# A nanobody against methionine sulfoxide reductase MsrA

The target is peptide methionine sulfoxide reductase MsrA, an enzyme that repairs oxidized methionine in proteins. The site combines helical surfaces rich in aromatic side chains with loops carrying polar and charged ones.

Target sequence: MARTEHATFAGGCFWCMVHPFDEIPGVLQVTSGYTGGQVPHPTYEEVCQQDTGHREAVDIVFDPDQVSYETLLDIYWRQIDPLDPGGQFADRGPSYRTAIFYHSEAQRQAAEASKTRIQAKFHGPIATEILPAAPFYPAETYHQDYYRKNPVHYQRYRIGSGREQFLRQHWAD

Starting nanobody: QVQLVESGGALVQPGGSLRLSCAASGFTSDILMVRWYRQAPGKEREWVAGMKIFPGGKSYEDSVKGRFTISRDDARNTVYLQMNSLKPEDTAVYYCNVITGQNYWGQGTQVTVSS

The predicted pose of the binder on its target:
Amino acid sequence: MARTEHATFAGGCFWCMVHPFDEIPGVLQVTSGYTGGQVPHPTYEEVCQQDTGHREAVDIVFDPDQVSYETLLDIYWRQIDPLDPGGQFADRGPSYRTAIFYHSEAQRQAAEASKTRIQAKFHGPIATEILPAAPFYPAETYHQDYYRKNPVHYQRYRIGSGREQFLRQHWAD
Amino acid sequence: QVQLVESGGALVQPGGSLRLSCAASGFTSDILMVRWYRQAPGKEREWVAGMKIFPGGKSYEDSVKGRFTISRDDARNTVYLQMNSLKPEDTAVYYCNVITGQNYWGQGTQVTVSS
Repeated sequence: MARTEHATFAGGCFWCMVHPFDEIPGVLQVTSGYTGGQVPHPTYEEVCQQDTGHREAVDIVFDPDQVSYETLLDIYWRQIDPLDPGGQFADRGPSYRTAIFYHSEAQRQAAEASKTRIQAKFHGPIATEILPAAPFYPAETYHQDYYRKNPVHYQRYRIGSGREQFLRQHWAD
Repeated sequence: QVQLVESGGALVQPGGSLRLSCAASGFTSDILMVRWYRQAPGKEREWVAGMKIFPGGKSYEDSVKGRFTISRDDARNTVYLQMNSLKPEDTAVYYCNVITGQNYWGQGTQVTVSS
């Protein structure tokens, strides 16, 4: 069996967090879901009420021999506004706050090192939290791979929310 | 041209209720998300409530949860904020916000809660 590892990232709306991870060689699966809270098996509507403790997140299954956790971290930082403590772009509240959920001490150390490097690039304190992994609950089927299933609606949301413009402004490569 | 017009702001006693309306007109694209923000004197504009038209989830800032309800009437093309159990700290100008593929703001309506 191929060796696998999990990476779990919260970056606001989990529709926006699937690509580009799902196209990276060595990434085997990307699942949109809820994690970090105490309510088991939450629904989207429950999480939207902002009182479950859950964050919208993606769980990434990857082969560490093909792609490093550090590479996934570099990609993650490029998907978010790391200075926003209240949510992400148009999406406000605790369920949209950024976080890295580590699955090992090695992941924690890599995440902390990456946060230090990113701090040098941004004026102001990085709001993204580094937290131990918690149970991950996959979201409803219609949320999975949303950017691929509904590309026009997704793109209008990404632009209208302000995410697209922010990422172009800060990561124009 | 796109217009968002808020109404329903008033002076009300603590514990009272108000219903704010936001009349939307001139949109040529489907509305994706509607939000209410508020701004108290000397403070930054803060998020109060939001609703994604699809998939329909509603969300609220902690201090208003259980007291405020966001809703939309498609037939009237109007967004509402029902505010119950009002407190002096709810005093602010309330703004309607609509997202399509662009982001639109209304001009605001004043809510004042005082005894």

Numbering runs sequentially along each chain, without an antibody numbering scheme. Every structure and change in binding here comes from a computer model's assessment of predicted interfaces, not from measurement. Each variant makes replacements in the nanobody and is compared with its parent, the best design up to that point.

## CDR1 and the neighboring loops

Leu32 in CDR1 rests against the target's His153, Arg156 and Tyr157, all on one helix. Would the L32I variant bind less well than the starting design? No, it is predicted to bind better, and it becomes the parent. Ile32 keeps the same partners, while the binder's Lys52 loses a hydrogen bond to the target's Tyr96. The contacts do not explain the gain, though isoleucine's branch near the backbone may hold a similar nonpolar bulk more firmly.

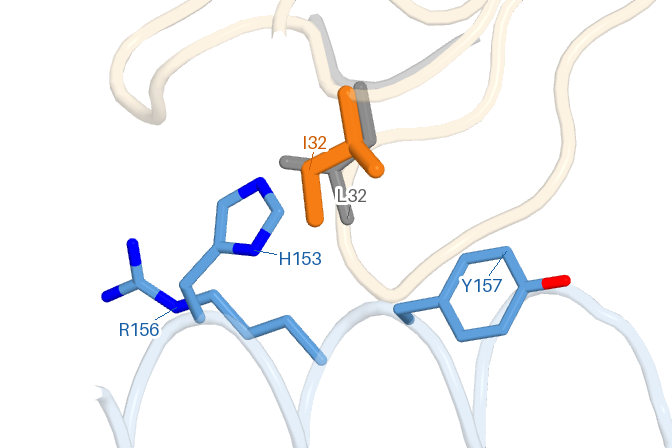
L32I beside the target's His153, Arg156 and Tyr157, with the old side chain gray, the new one orange and target residues blue. Each close-up shows one of several predicted models, with close polar atoms joined by dashes; the text counts only contacts that most of the models share.

Lys58 in CDR2 only grazes the target's Cys48 and Gln49. With K58I, would the complex be more or less stable? About equally stable, the model says, so the parent stays. Isoleucine is just as peripheral, suggesting that the charge here matters little. Elsewhere, the binder's Lys52 regains the target's Tyr96, and its Lys65 stops leaning on the target's Gln49.

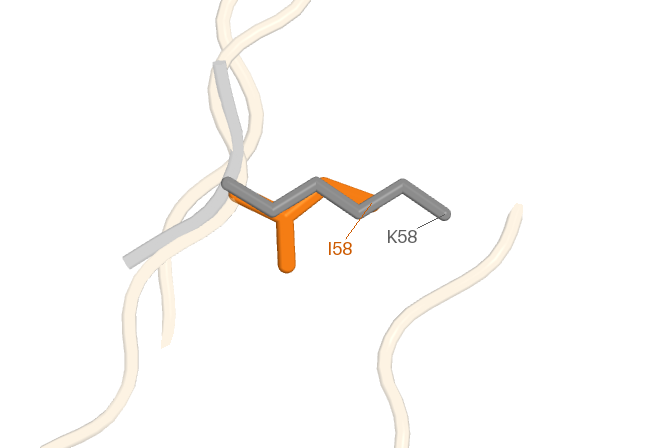
K58I, with no target residue close enough to draw.

The binder's Ile32 lies on the target's His153, Arg156 and Tyr157, its Met33 on Ala90, and its CDR3 residue Ile99 on Gly160. Which way do I32L, M33N and I99S together shift affinity? Predicted affinity drops steeply, and the model cannot place the binder reliably. Leucine served at position 32 in the starting design, so suspicion falls on the other two replacements, which trade nonpolar contacts for smaller polar groups.

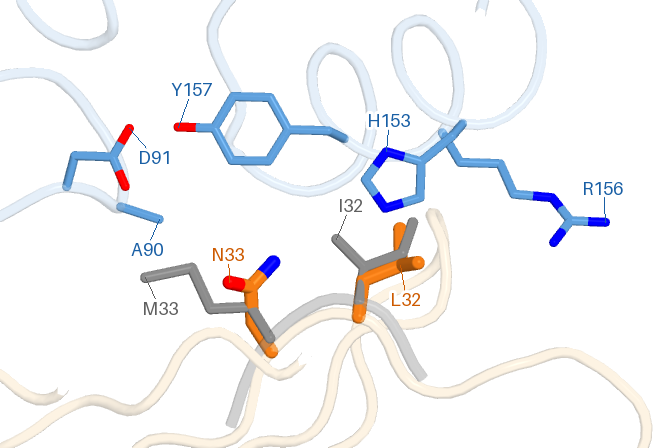
I32L and M33N near the target's Ala90, Asp91, His153, Arg156 and Tyr157.

Would I32N alone, at that same contact with the target's His153, Arg156 and Tyr157, make the binder behave any differently? Yes, it is predicted to bind far more weakly, with no dependable docking arrangement. Asparagine is not much smaller, but burying its amide against rings and the stem of an arginine probably costs hydrogen bonds to water without replacing them.

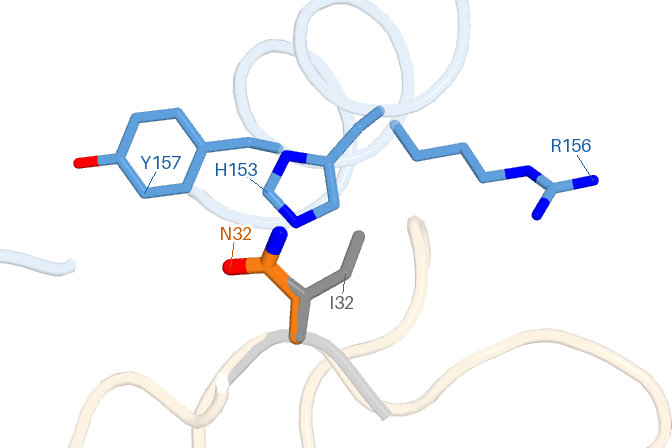
I32N laid onto the parent's pose, beside the target's His153, Arg156 and Tyr157.

Thr100 in CDR3 brushes the target's Arg156. Is T100S harmful or helpful to the complex? Harmful, by the computation. Ser100 keeps no lasting contact, although the binder's Ser29 now meets the target's Arg156 and its Lys52 bonds to Tyr96. Since serine retains the hydroxyl, the missing methyl group may matter, either for contact or for loop shape.

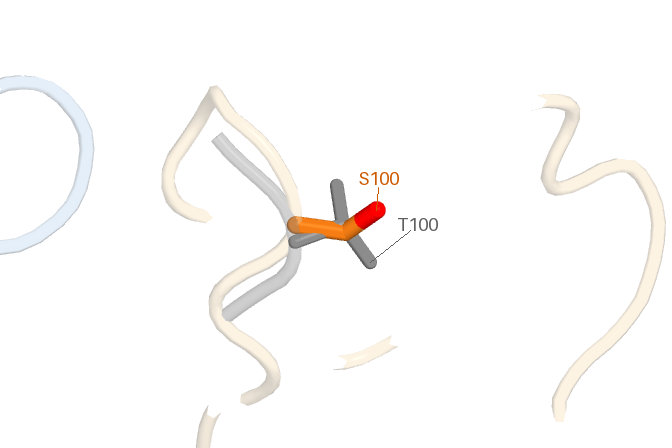
T100S, with no target residue within drawing range.

## CDR2 and the surrounding contacts

In CDR2, Phe54 sits against the target's Tyr142 and Tyr146, and Gly57 skims its Tyr44 and Cys48. Gly101 in CDR3 lies lightly by the target's Arg156, Ile159 and Gly160. What happens to binding with F54S, G57I and G101Y? It gets much weaker in the model, which finds no trustworthy complex. Losing an aromatic contact or crowding either glycine position could be responsible, and this variant cannot separate them.

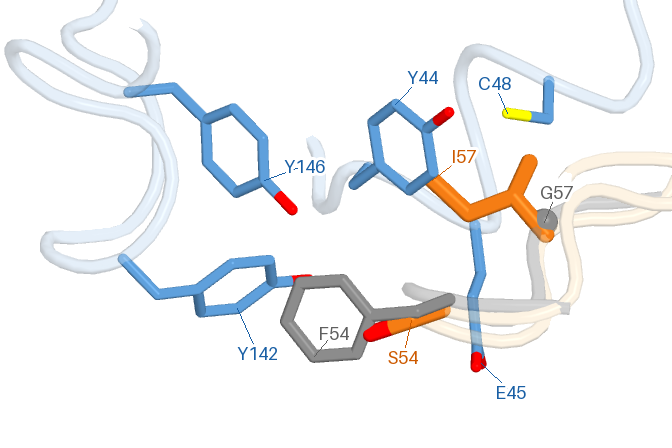
F54S and G57I laid onto the parent's pose, near the target's Tyr44, Glu45, Cys48, Tyr142 and Tyr146.

Return to the binder's Ile32, against the target's His153, Arg156 and Tyr157. Would the I32A variant bind less well than the parent? Yes, far less well by prediction. Alanine reaches only Tyr157. The binder's Gly101 gains a backbone hydrogen bond with the target's Arg156, while its Lys52 loses one to Tyr44. Being nonpolar seems insufficient at position 32 without the bulk to span the patch.

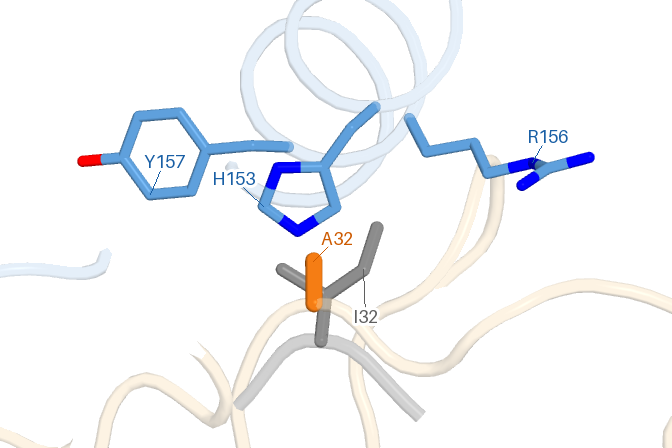
I32A beside the target's His153, Arg156 and Tyr157.

The binder's Lys52 forms a salt bridge with the target's Asp91, hydrogen-bonds to Tyr44 and lies against Tyr157. Nearby, the binder's Gly57 skims the target's Tyr44 and Cys48. Would K52Y with G57I make the complex more or less stable? Much less stable, the model predicts, and the binder's position becomes uncertain. Tyrosine cannot supply the charge that pairs with Asp91, but isoleucine at position 57 could also be to blame.

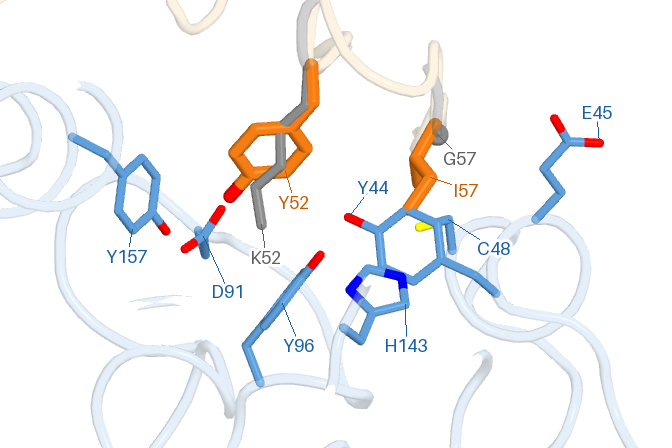
K52Y and G57I laid onto the parent's pose, with target residues including Tyr44, Cys48, Asp91, Tyr96 and Tyr157.

Now take the binder's Gly57 alone, just within reach of the target's Tyr44 and Cys48. In which direction does G57W move affinity? Sharply downward in the prediction, with no convincing bound arrangement. There may be no room for an indole ring, or the loop may need a backbone shape that glycine adopts most easily. Either would also fit the variants containing G57I.

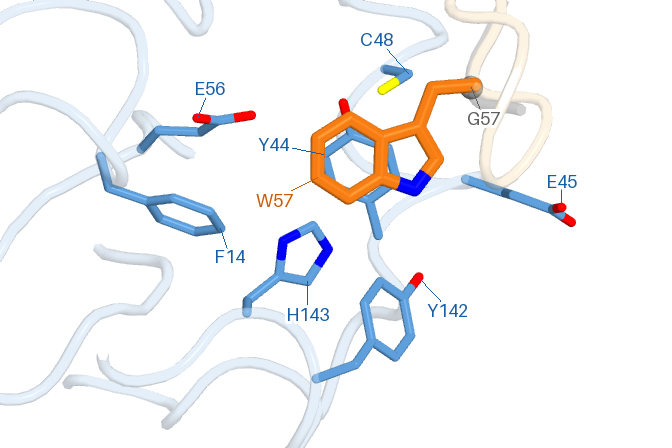
G57W laid onto the parent's pose, with target residues including Tyr44, Glu45, Cys48 and Tyr142.

Besides the binder's Lys52, which engages the target's Asp91, Tyr44 and Tyr157, consider its Ser59 and Asn103. Ser59 hydrogen-bonds to the target's Cys48 backbone and to Gln50, which it also lies against. Asn103 in CDR3 bonds to the target's Gly160 backbone. Would K52L, S59L and N103Y change binding? Yes, the model expects it to be far weaker and cannot settle on a pose. The leucine side chains offer neither charge nor hydrogen bonds, and tyrosine has a very different reach from asparagine, so several polar links are probably lost together.

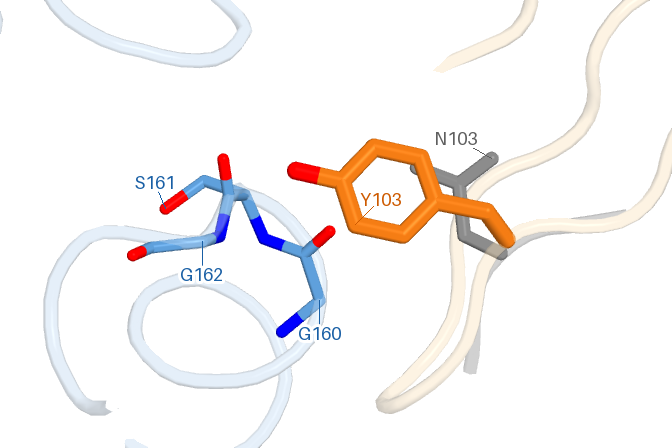
N103Y laid onto the parent's pose, near the target's Gly160, Ser161 and Gly162.

## The target helix from His153 to Gly160

Is I32S, at the binder's contact with the target's His153, Arg156 and Tyr157, harmful or helpful? It is predicted to be very harmful, leaving the docking unresolved. Serine is both small and polar, so it likely combines the shortcomings of alanine and asparagine.

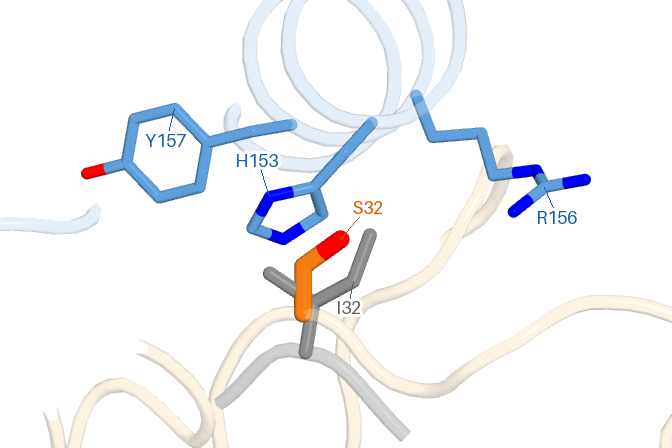
I32S beside the target's His153, Arg156 and Tyr157.

The binder's Phe54 meets the target's Tyr142 and Tyr146, its Gly57 grazes Tyr44 and Cys48, and its Asn103 bonds to the Gly160 backbone. What happens with F54V, G57W and N103Y? Computed binding falls a long way, again without a credible pose. G57W does this by itself, so we learn little about the other two replacements.

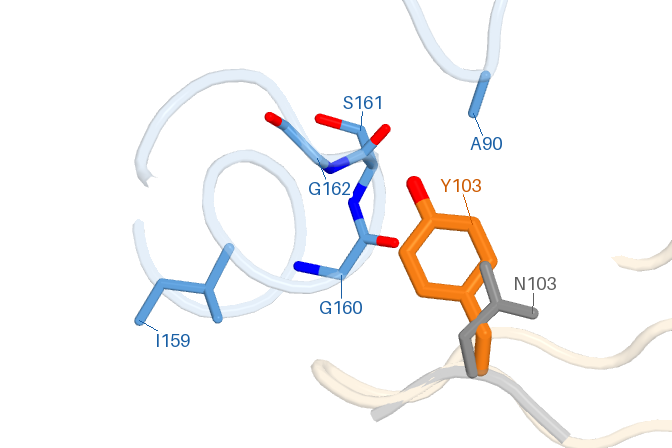
N103Y laid onto the parent's pose, near the target's Ala90, Ile159, Gly160, Ser161 and Gly162.

Would I32V, shortening the side chain that covers the target's His153, Arg156 and Tyr157, give a variant that binds less well? No, it should bind about as well according to the model, and the parent is retained. Valine reaches the same residues. The binder's Asp30 gains a salt bridge to the target's Arg156, while its Phe54 leaves Tyr146. Valine shares isoleucine's branching, which supports the idea that this shape suits the patch.

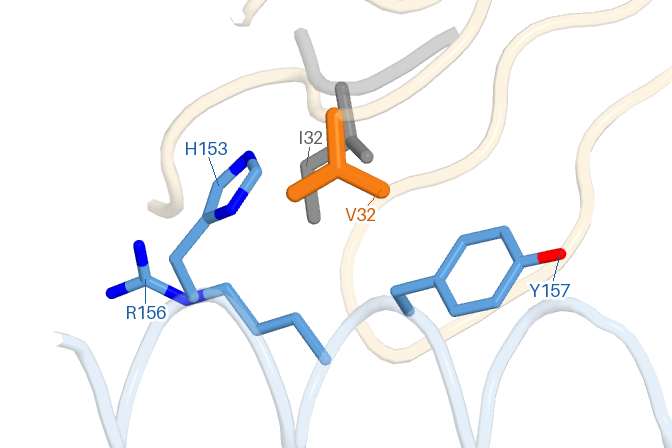
I32V beside the target's His153, Arg156 and Tyr157.

The binder's Thr100 makes only glancing contact with the target's Arg156. Would T100A leave the complex more or less stable? Less stable, in the prediction. Alanine holds no steady contact, and the binder's Lys65 no longer leans on the target's Gln49. With serine also falling short, threonine's branched shape may be supporting CDR3, since its slight contact explains little.

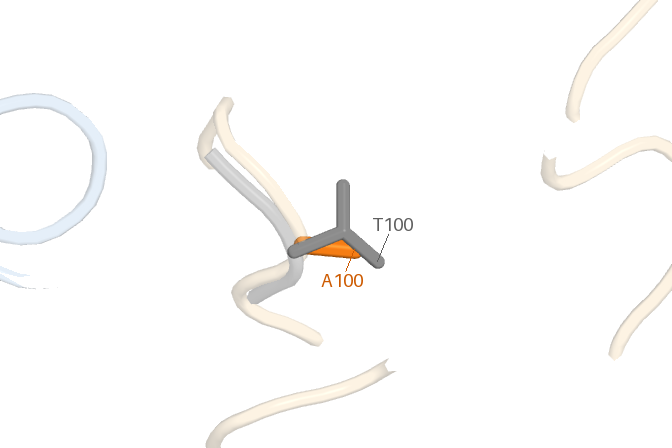
T100A, with no target residue near enough to show.

Ser29 in CDR1 grazes the target's Arg156, and the binder's Ile99 covers the target's Gly160. Where do S29R and I99N send affinity? Far down, the model predicts, with no reliable placement. The new arginine might repel the target's Arg156, and asparagine removes nonpolar cover from Gly160. Both variants with a polar residue at position 99 fare badly, but neither isolates it.

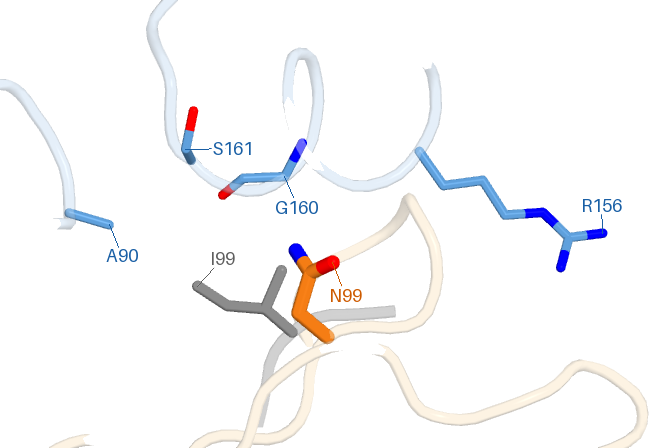
I99N near the target's Ala90, Arg156, Gly160 and Ser161.

## The aromatic patch and the rim of the interface

The binder's Phe54 rests on the target's Tyr142 and Tyr146, while its Gly101 hardly reaches Arg156, Ile159 and Gly160. Would F54I with G101T bind any differently from the parent? Yes, more strongly by prediction, and this variant becomes the parent. Ile54 contacts the target's His153 instead of the tyrosines, and Thr101 settles against Arg156 and Ile159.

The binder's Asp30 also gains a salt bridge to the target's Arg156. Meanwhile its Ile32 leaves His153, its Lys52 loses the bond to Tyr44, and its Lys65 loses the bond to the Gln49 backbone. Fuller coverage of the helix may outweigh these losses, though neither replacement can take the credit alone.

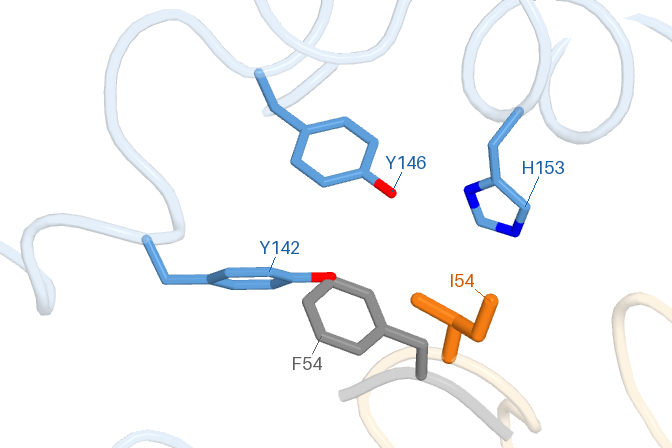
F54I with the target's Tyr142, Tyr146 and His153.

In this parent, the binder's Ser29 and Asn103 have no persistent target contact, and its Lys58 still just brushes the target's Cys48 and Gln49. Are S29E, K58I and N103Q together harmful or helpful? Helpful, the model says, and all three are carried forward. Gln103 hydrogen-bonds to the target's Gly160 backbone, Glu29 makes no steady contact, and Ile58 stays peripheral. The binder's Asp30 loses its bridge to the target's Arg156, and its Lys52 comes away from Tyr157. Glutamine's extra reach is a plausible cause, especially as K58I was neutral earlier, but it is not tested alone.

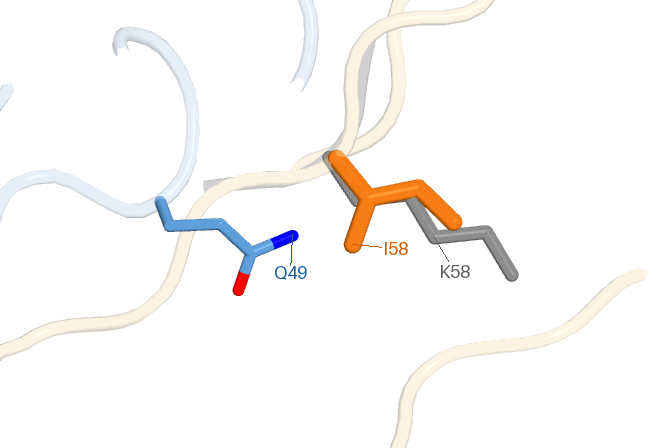
K58I near the target's Gln49.

Pro55 in CDR2 nestles among the target's Trp15, Tyr44, Tyr142 and His143. What happens to binding with P55I? The model expects it to weaken, so the parent stands. Isoleucine keeps Trp15, Tyr44 and Tyr142 but loses His143, while the binder's Asp30 regains its bridge to the target's Arg156. Proline's compact ring probably fits this aromatic pocket better and helps fix the loop's shape.

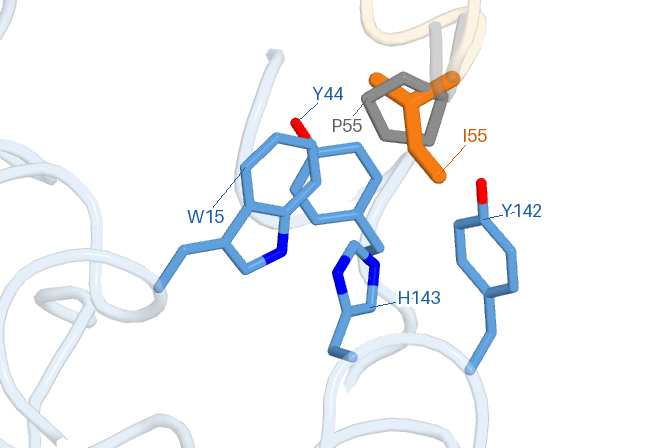
P55I among the target's Trp15, Tyr44, Tyr142 and His143.

## The interface as a whole

The best design carries S29E, L32I, F54I, K58I, G101T and N103Q. It is predicted to bind far better than the starting nanobody, and the model is confident of its interface.

Final nanobody: QVQLVESGGALVQPGGSLRLSCAASGFTEDIIMVRWYRQAPGKEREWVAGMKIIPGGISYEDSVKGRFTISRDDARNTVYLQMNSLKPEDTAVYYCNVITTQQYWGQGTQVTVSS

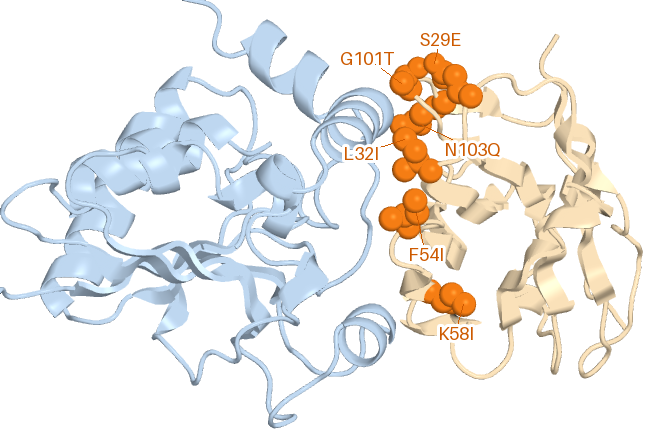
The final complex, with the target pale blue, the binder pale orange and side chains that differ from the start as orange spheres.

Against the target's Arg156 and Tyr157, the predictions favor a branched nonpolar side chain at binder position 32, either isoleucine or valine. In the binder they also favor proline at 55 for the aromatic pocket, glycine at 57 and threonine at 100. Ile54 and Thr101 are favored as a pair along the target helix, and Gln103, which reaches the target's Gly160 backbone, is favored in combination with Glu29 and Ile58.

Other contacts appear worth keeping, although no variant tests them singly. The binder's Lys52 supplies positive charge for the target's Asp91, its Met33 and Ile99 give nonpolar cover to Ala90 and Gly160, and its Ser59 bonds to the Cys48 backbone. Never varied are the binder's Arg35, bonded to the target's Ala90 backbone, its Trp47 against Arg92, and its Lys65 paired with Asp51.

The predictions argue against tiny or polar residues at binder position 32, bulk at 57, trimming Thr100, and exchanging several polar partners for hydrophobic ones at once.